# Tuning a minibinder against NAD(P)H-flavin oxidoreductase

Target, NAD(P)H-flavin oxidoreductase: MRVLELAKNRKTVRKFLPDKPPKEDILKAIEAAKEAPSGMNAQPWKFVIIDDHWLKAKIREVCEEVEKKFHEKVSGELGEWLKEKGFTPEKPFLSEAPYLILVFGHTKAPYWLQSTWTAIGYLLLALEELGLGTVTYTPPNPKPVEELLNVPKDYKLQTILPVGYPADPKPKYERKKLEDVVSFNGF

Starting minibinder: MLSYREEVERLLSIMIRWLERIMEENPSASGEVSPILEILRKAKEDDKVTLSSLFSQLSEVKPNDYFSTVERLLFYLDDYFRRNGIPPDR

The predicted pose of the binder on its target:
């Protein structure tokens, strides 16, 4: 079954080849995502594709500033732990990926959160089918990005997807066995 | 070098000390801190604890700034595990 193969193969990718995929492939992936079911067929999603290098760098900058504030807030043993583990505010994938896809949900729509993330699930599999890698990156505070892009108040950023040809060697995490997540006629 | 379980236990210890110091310095914070601290202490004694099971236990806490900091730190450790290929049983 093709969908099962895509789901088994898809993994988080934070490193990309410099080659820019055709814009048509990005649009094809979103075409699949927009076919997701939604509460009352409200289709409460908005996709913003960004390939302009200056705008990607600006988005990276504002996301990194949010991370910097958290790193400054955390001190003592916690601060030393962050440094020891090599955590930095840097999010290089936000500028290094050829594309960013920002996904917003319309917060006034029925079941908007569930609907929007259903569409994101469709998007992830469509990107995998096209040979494209991504990660679902959600900044701790989405408001600086929303302000940068003049996002209407009724829309909330759900995730930023850096997209490109994968160059990340890290393996996929194991999944639970099917029998551990399924039961018949009772919980 | 450290396993999944050793890394989780270590972060739990650091967060517990952090919250204990807050309660010592700021006794009025006990209402917000104590429910979190009790969950972290119980998790530290559980040799089967995972990040996901810890999140599940924390979901019962009323959101506050201390909870948000703990949640962020758990997401950082999860990211570290994914970047370094450290699965929950290792």
């Amino acid at each position: 079954m093709r969908v099962l193969e895509l789901a088994k193969n898809r993994k988080t990718v934070r490193k990309f080849l410099p080659d820019k995929p055709p814009k048509e492939d990005i649009l094809k992936a979103i075409e699949a995502a927009k076919e997701a079911p939604s509460g009352m067929n409200a289709q409460p999603w908005k996709f913003v594709i960004i390939d302009d290098h200056w705008l990607k760098a600006k988005i990276r900058e504002v996301c990194e500033e949010v991370e910097k504030k958290f790193h400054e807030k955390v001190s003592g043993e916690l601060g030393e732990w962050l440094k020891e583990k090599g955590f930095t505010p840097e999010k290089p994938f936000l500028s290094e990926a050829p594309y960013l896809i920002l996904v917003f949900g319309h917060t006034k729509a029925p079941y908007w959160l569930q609907s929007t993330w259903t569409a994101i699930g469709y998007l992830l599999l469509a990107l995998e089918e096209l040979g494209l890698g991504t990660v679902t990156y959600t900044p701790p505070n989405p408001k600086p990005v929303e302000e940068l892009l003049n996002v209407p108040k009724d829309y909330k950023l759900q995730t930023i997807l850096p997209v490109g040809y994968p160059a990340d060697p890290k393996p996929k995490y194991e999944r639970k066995k099917l029998e551990d997540v399924v039961s018949f006629n009772g919980f | 070098m450290l396993s999944y379980r050793e890394e989780v236990e270590r972060l739990l210890s650091i967060m517990i000390r952090w919250l204990e110091r807050i309660m010592e310095e700021n006794p009025s914070a006990s209402g917000e801190v104590s429910p979190i601290l009790e969950i972290l202490r119980k998790a530290k004694e559980d040799d089967k604890v995972t990040l996901s099971s810890l999140f599940s236990q924390l979901s019962e806490v009323k959101p506050n700034d201390y909870f948000s900091t703990v949640e962020r730190l758990l997401f950082y450790l999860d990211d570290y595990f994914r970047r370094n290929g450290i699965p929950p049983d290792r």

The binder's first and fourth helices cover a hydrophobic patch formed by target Phe70, Leu78, Trp81, Leu82 and Phe87. Charged target residues ring it, including Glu67, Lys73, Glu77, Glu84 and Lys85. The end of the fourth helix and the following loop reach target Arg14 and Tyr173.

All structures and binding effects here are computed, not measured in a laboratory. Each candidate is compared with the parent, the best design so far.

## R82E

Binder Arg82 lies against target Tyr173 and shares a backbone hydrogen bond with it, but also sits near the positive charge of target Arg14. Glutamate is predicted to stabilize the complex, and this candidate becomes the parent. Glu82 keeps the Tyr173 contacts, forms a salt bridge with Arg14 and hydrogen-bonds to target Thr12. Turning repulsion into attraction is the likely benefit in this setting.

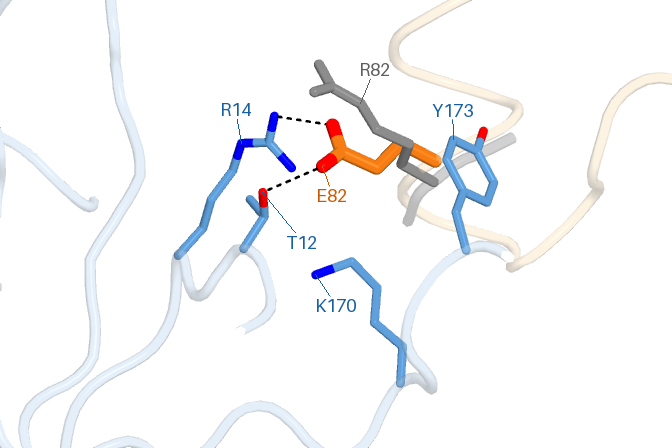
R82E near target Thr12, Arg14, Lys170 and Tyr173, with the old side chain gray, the new one orange and target residues blue. The close-ups each come from a single predicted structure, whose polar contacts are dashed; the description keeps to bonds found in a majority of the models.

## E82K

Lysine replaces binder Glu82, the partner of target Thr12, Arg14 and Tyr173. Predicted affinity falls, so the glutamate stays. Lys82 holds only Tyr173, and losing the polar links to Thr12 and Arg14 probably explains the cost.

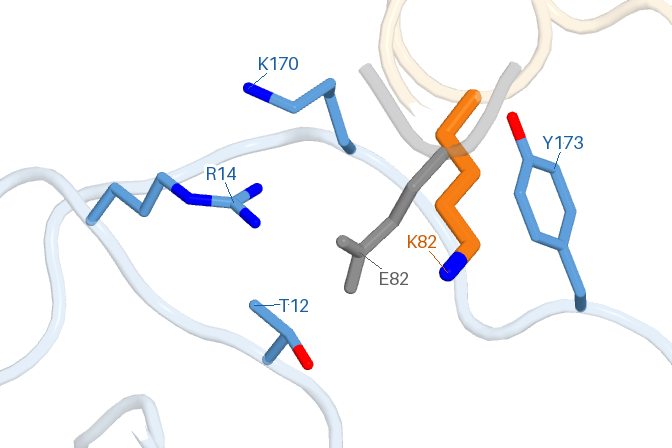
E82K with target Thr12, Arg14, Lys170 and Tyr173.

## T69K

Binder Thr69, in the fourth helix, rests on target Phe70 and hydrogen-bonds to target Lys73. The substitution is expected to hurt and is dropped. Lys69 still meets Phe70, but lysine cannot accept a hydrogen bond from another lysine as the threonine hydroxyl can, which may account for the decline.

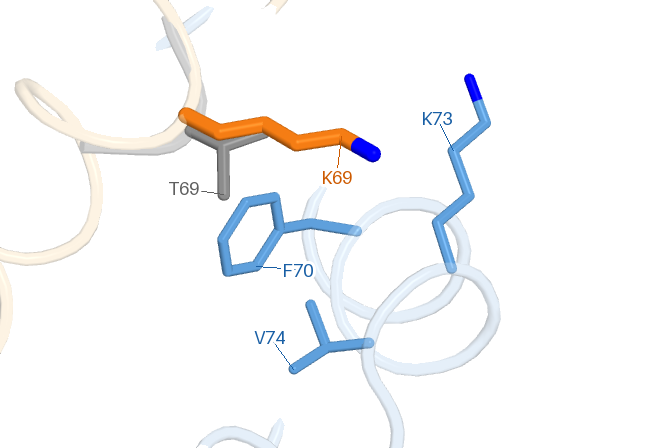
T69K beside target Phe70, Lys73 and Val74.

## I14S

In the first helix, binder Ile14 nestles against target Glu77, Leu78 and Trp81. Serine is predicted to destabilize the complex, and the parent stands. Ser14 gains a hydrogen bond to Glu77 but no longer reaches Trp81. An exposed polar bond seems poor compensation for covering a hydrophobic ring.

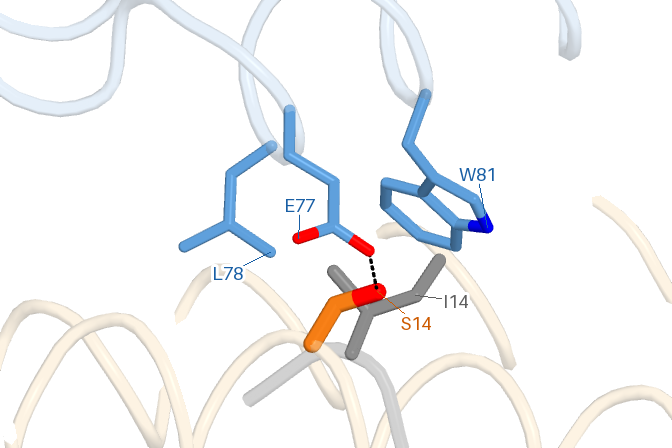
I14S facing target Glu77, Leu78 and Trp81.

## R17K, F81I, E82L and R83S

Binder Arg17 pairs with target Glu77, Phe81 makes a backbone hydrogen bond to target Tyr173, Glu82 engages target Thr12, Arg14 and Tyr173, and Arg83 grazes target Lys170. Predicted affinity falls sharply, and the set is discarded.

Ile81 adds contact with Tyr173 and Ser83 hydrogen-bonds to Lys170, but the salt bridges to Glu77 and Arg14 disappear, along with the bond to Thr12. Those losses plausibly outweigh the gains, though no single substitution can be blamed.

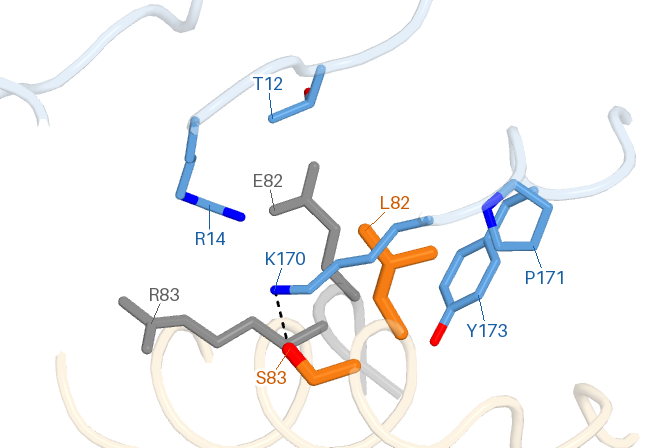
E82L and R83S among target Thr12, Arg14, Lys170, Pro171 and Tyr173.

## L77A, D79Q, R83D and G85Q

Binder Leu77 touches target Trp81, while Asp79 pairs with target Arg14 and lies against target Phe87. Binder Arg83 and Gly85 only brush target Lys170 and Tyr173, respectively. Together the substitutions are expected to help, and all four enter the parent.

Ala77 and Gln79 keep the aromatic contacts. Asp83 takes over the Arg14 salt bridge and leans on Lys170, while Gln85 reaches target Pro171. Binder Glu82 loses its salt bridge and backbone bond, but binder Ile86 bonds to Tyr173 through the backbone and binder Pro87 meets target Glu174. A better-seated loop may be the advantage, with the credit belonging to the group.

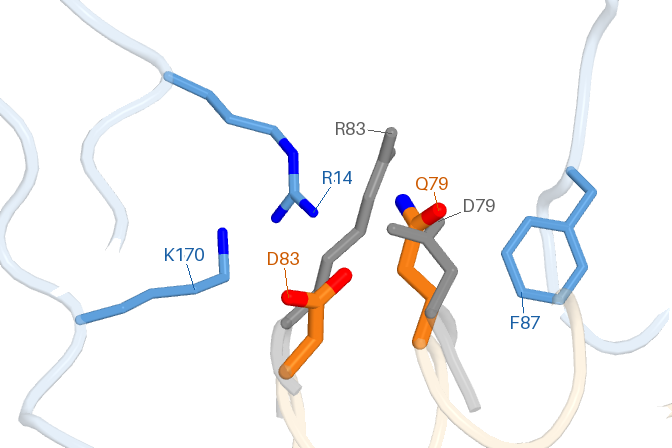
R83D and D79Q near target Arg14, Phe87 and Lys170.

## M15L, L73G, Y76N and E82M

Binder Leu73 and Tyr76 together span the hydrophobic patch, and Tyr76 also hydrogen-bonds to target Glu67 and His71. Binder Met15 skims target Leu78, and Glu82 rests on target Tyr173. This candidate is predicted to destabilize the complex greatly and goes no further.

Leu15 meets Leu78 more fully and Met82 stays on Tyr173. However, Gly73 leaves the patch almost untouched, and Asn76 loses target Phe70, Trp81 and the hydrogen bonds. Hollowing out the center is the likeliest cause, and glycine may also weaken the helix.

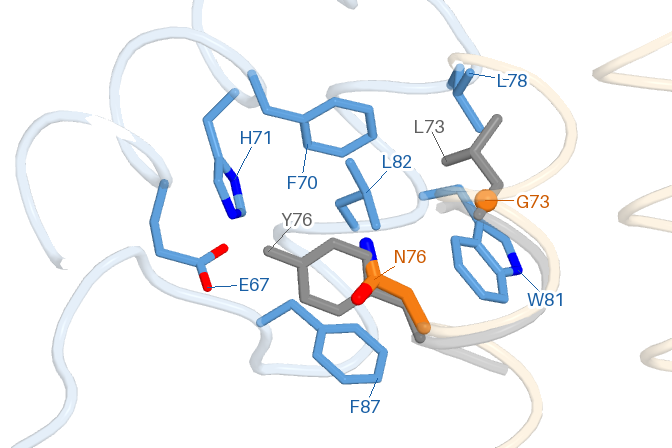
Y76N and L73G over target Glu67, Phe70, His71, Leu78, Trp81, Leu82 and Phe87.

## R10Q, L11Q, R17T and W18Y

Along the first helix, binder Arg10 and Arg17 form salt bridges with target Glu84 and Glu77, with Arg10 also close to target Lys85. Binder Leu11 covers target Trp81, and Trp18 covers target Leu78. A steep fall in predicted affinity leaves the parent in place.

Gln10 hydrogen-bonds to Lys85 and Tyr18 adds target Val74, but the salt bridges are gone. Polar Gln11 now faces Trp81, which loses contact with binder Leu73 and Tyr76. Charge pairing and hydrophobic fit probably both suffer.

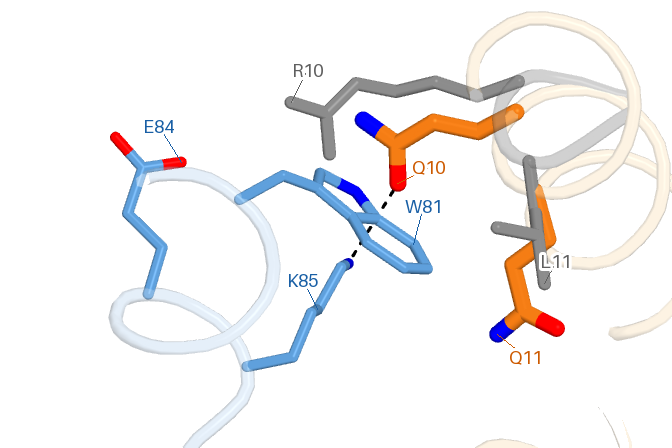
R10Q and L11Q beside target Trp81, Glu84 and Lys85.

## A77V

Binder Ala77 sits against target Trp81. Valine is expected to hurt, so alanine remains. Val77 touches the same ring, while binder Pro87 slips away from target Glu174. The contacts offer no clear explanation, though a β-branched side chain may fit this helical position less comfortably.

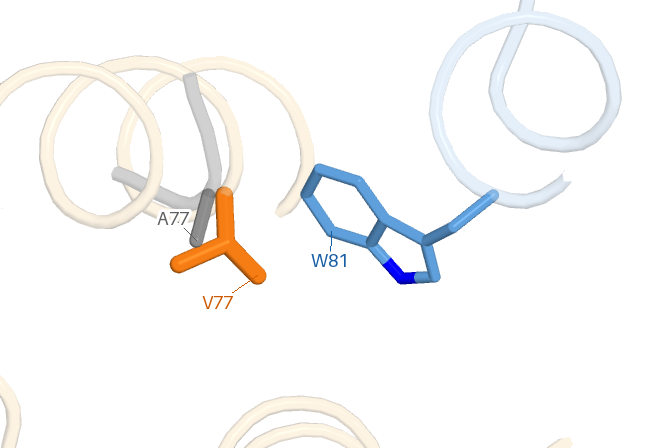
A77V next to target Trp81.

## L73M and F81V

Binder Leu73 contacts target Phe70, Leu78, Trp81 and Leu82, whereas binder Phe81 now only skirts target Tyr173. Predicted affinity rises, and both substitutions are carried forward. Met73 and Val81 keep the same partners, so the contacts do not reveal why. Flexible methionine may mold better to the patch, but its effect cannot be separated from that of Val81.

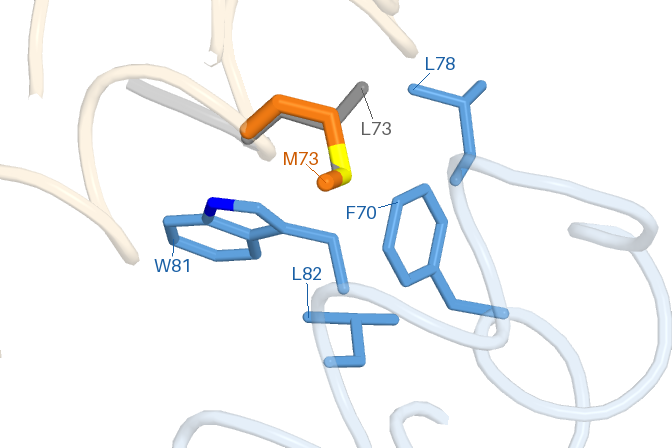
L73M against target Phe70, Leu78, Trp81 and Leu82.

## E7K, I14V, E82L and I86L

Binder Glu7 pairs with target Lys85, and Ile14 touches target Glu77, Leu78 and Trp81. Binder Glu82 lies on target Tyr173, to which Ile86 makes a backbone hydrogen bond. The combination is expected to hurt badly and is set aside.

Val14 keeps its partners, but Lys7 and Leu82 have no lasting ones, and Leu86 trades its hydrogen bond for packing on target Pro171 and Tyr173. The binder shifts, making some new contacts while losing the salt bridges to target Lys85, Glu84 and Arg14. Placing lysine opposite Lys85 may contribute to this disruption.

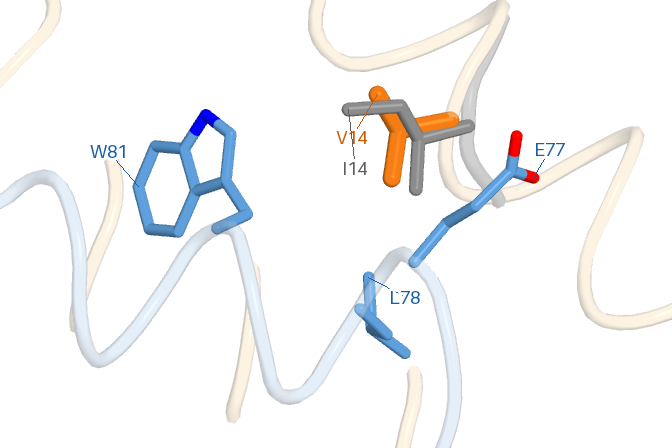
I14V with target Glu77, Leu78 and Trp81.

## R21H and M73T

Binder Arg21 has only a glancing contact with target Glu77, while Met73 lies across target Phe70, Leu78, Trp81 and Leu82. The pair is predicted to destabilize the complex and is not kept. His21 makes no consistent contact, Thr73 reaches only Trp81, and binder Arg72 comes near the like charge of target Lys91. Reduced coverage of the patch is the most plausible cause.

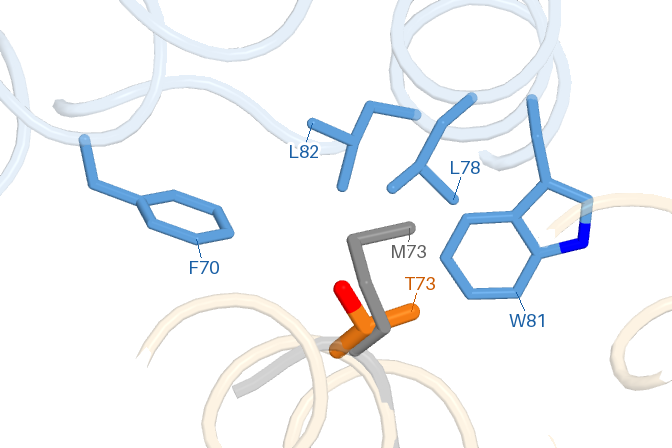
M73T over target Phe70, Leu78, Trp81 and Leu82.

## V81L

Binder Val81 is at the edge of the interface, just within reach of target Tyr173. With leucine, predicted affinity falls, and valine is retained. Leu81 touches Tyr173 no more firmly, but binder Gln85 loses a hydrogen bond to the backbone of target Pro171. The effect may be indirect, through the position of the loop.

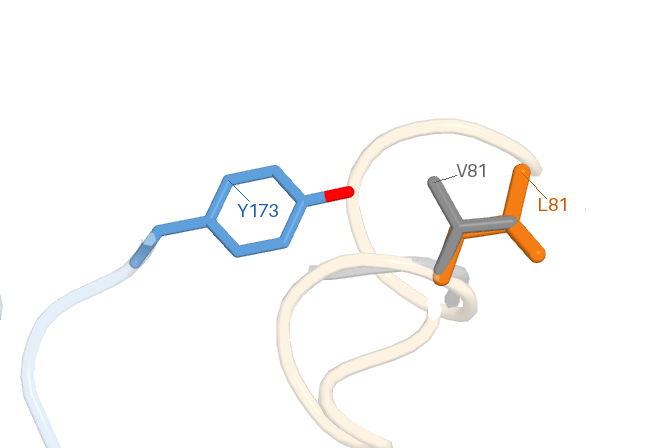
V81L near target Tyr173.

## E7W, Y76M, Q79Y and E82M

Binder Glu7 pairs with target Lys85, and Tyr76 combines central packing with hydrogen bonds to target Glu67 and His71. Binder Gln79 and Glu82 touch target Phe87 and Tyr173, respectively. These substitutions are predicted to destabilize the complex severely, leaving the parent unchanged.

Trp7 finds target Trp81, Tyr79 hydrogen-bonds to target Arg14, and Met82 stays on Tyr173. Yet Met76 loses Trp81 and the tyrosine's hydrogen bonds, and the salt bridges to target Lys85 and Glu84 vanish. Extra aromatic contact at the rim apparently cannot replace these interactions.

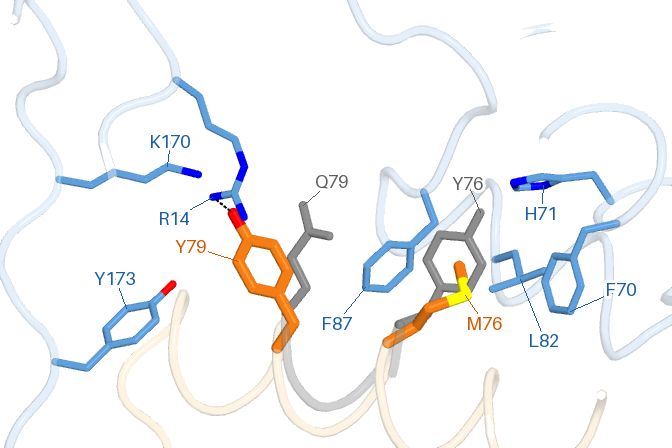
Y76M and Q79Y among target Arg14, Phe70, His71, Leu82, Phe87, Lys170 and Tyr173.

## E82R and D83N

Binder Glu82 rests on target Tyr173, while Asp83 pairs with target Arg14 and touches target Lys170. Predicted affinity holds roughly steady, and the parent is kept. Arg82 and Asn83 preserve the packing but have no salt bridge to Arg14.

The contacts do not explain why this costs so little. Glu82 no longer pairs with Arg14 in this parent, so the earlier preference for an acid there probably depends on its surroundings.

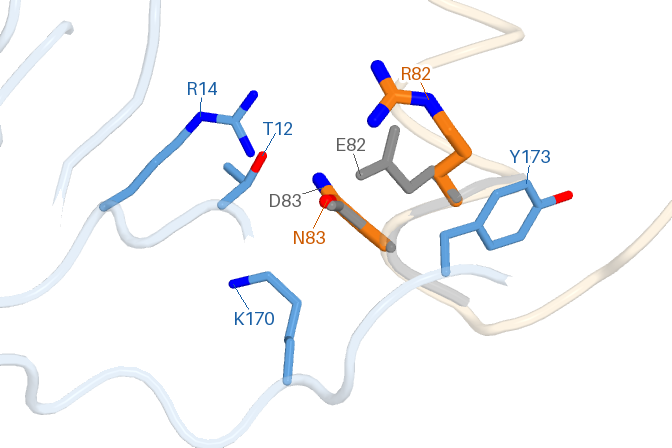
D83N and E82R with target Thr12, Arg14, Lys170 and Tyr173.

## L11K and D65S

Binder Leu11 lies against target Trp81, and Asp65 makes only faint contact with target Lys73. The pair is expected to hurt greatly and is rejected.

Lys11 and Ser65 keep those neighbors. Binder Asp83 gains a salt bridge with target Lys170, but the binder's loop loses a hydrogen bond to target Pro171 and its contact with target Glu174. A charge at the hydrophobic patch is the likelier problem, though Lys11 is not tested alone.

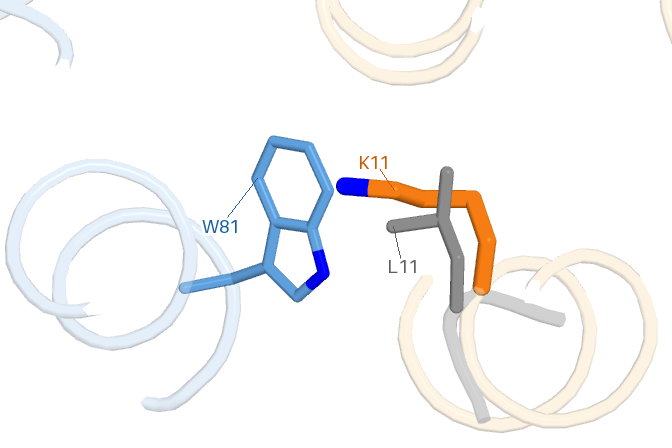
L11K beside target Trp81.

## The final design

The best design is the candidate made by L73M and F81V: MLSYREEVERLLSIMIRWLERIMEENPSASGEVSPILEILRKAKEDDKVTLSSLFSQLSEVKPNDYFSTVERMLFYADQYVEDNQIPPDR

It also carries L77A, D79Q, R82E, R83D and G85Q. Its predicted affinity is far above that of the starting binder, and its interface is modelled with confidence.

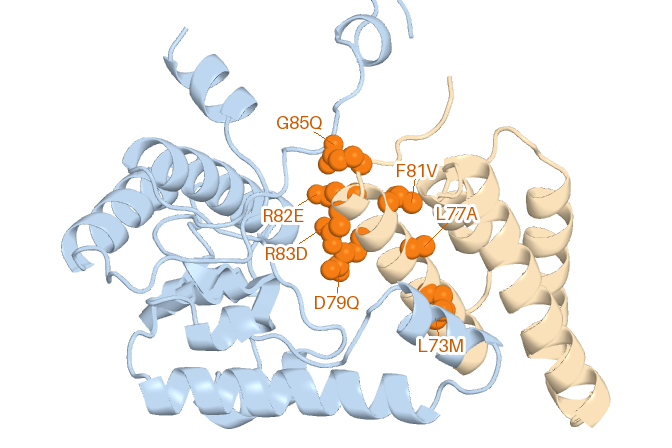
The final complex, with the target pale blue, the binder pale orange and side chains that differ from the start shown as orange spheres.

## What this target wants from a binder

The predictions favor hydrophobic coverage of target Trp81 and its neighbors by binder Leu11, Ile14, Met73 and Tyr76, with Trp18 and Tyr80 at the margins. Tyrosine suits position 76, where it can both pack and bond to target Glu67 and His71. Small side chains fare better nearby: alanine over valine at binder position 77, and valine over leucine at 81.

At the rim, the favored designs keep binder Glu7, Arg10, Arg17 and Arg72 opposite target Lys85, Glu84, Glu77 and Glu67, respectively, and binder Thr69 bonded to target Lys73. Most of these are tested only in groups, and Arg72 not at all. An acid at binder position 82 or 83 can engage target Arg14, though it appears dispensable once the binder's loop lies along target Pro171, Tyr173 and Glu174.

The predictions argue against short polar or charged replacements on the hydrophobic patch, lysine at binder position 69, and giving up the first helix's salt bridges for scattered new contacts.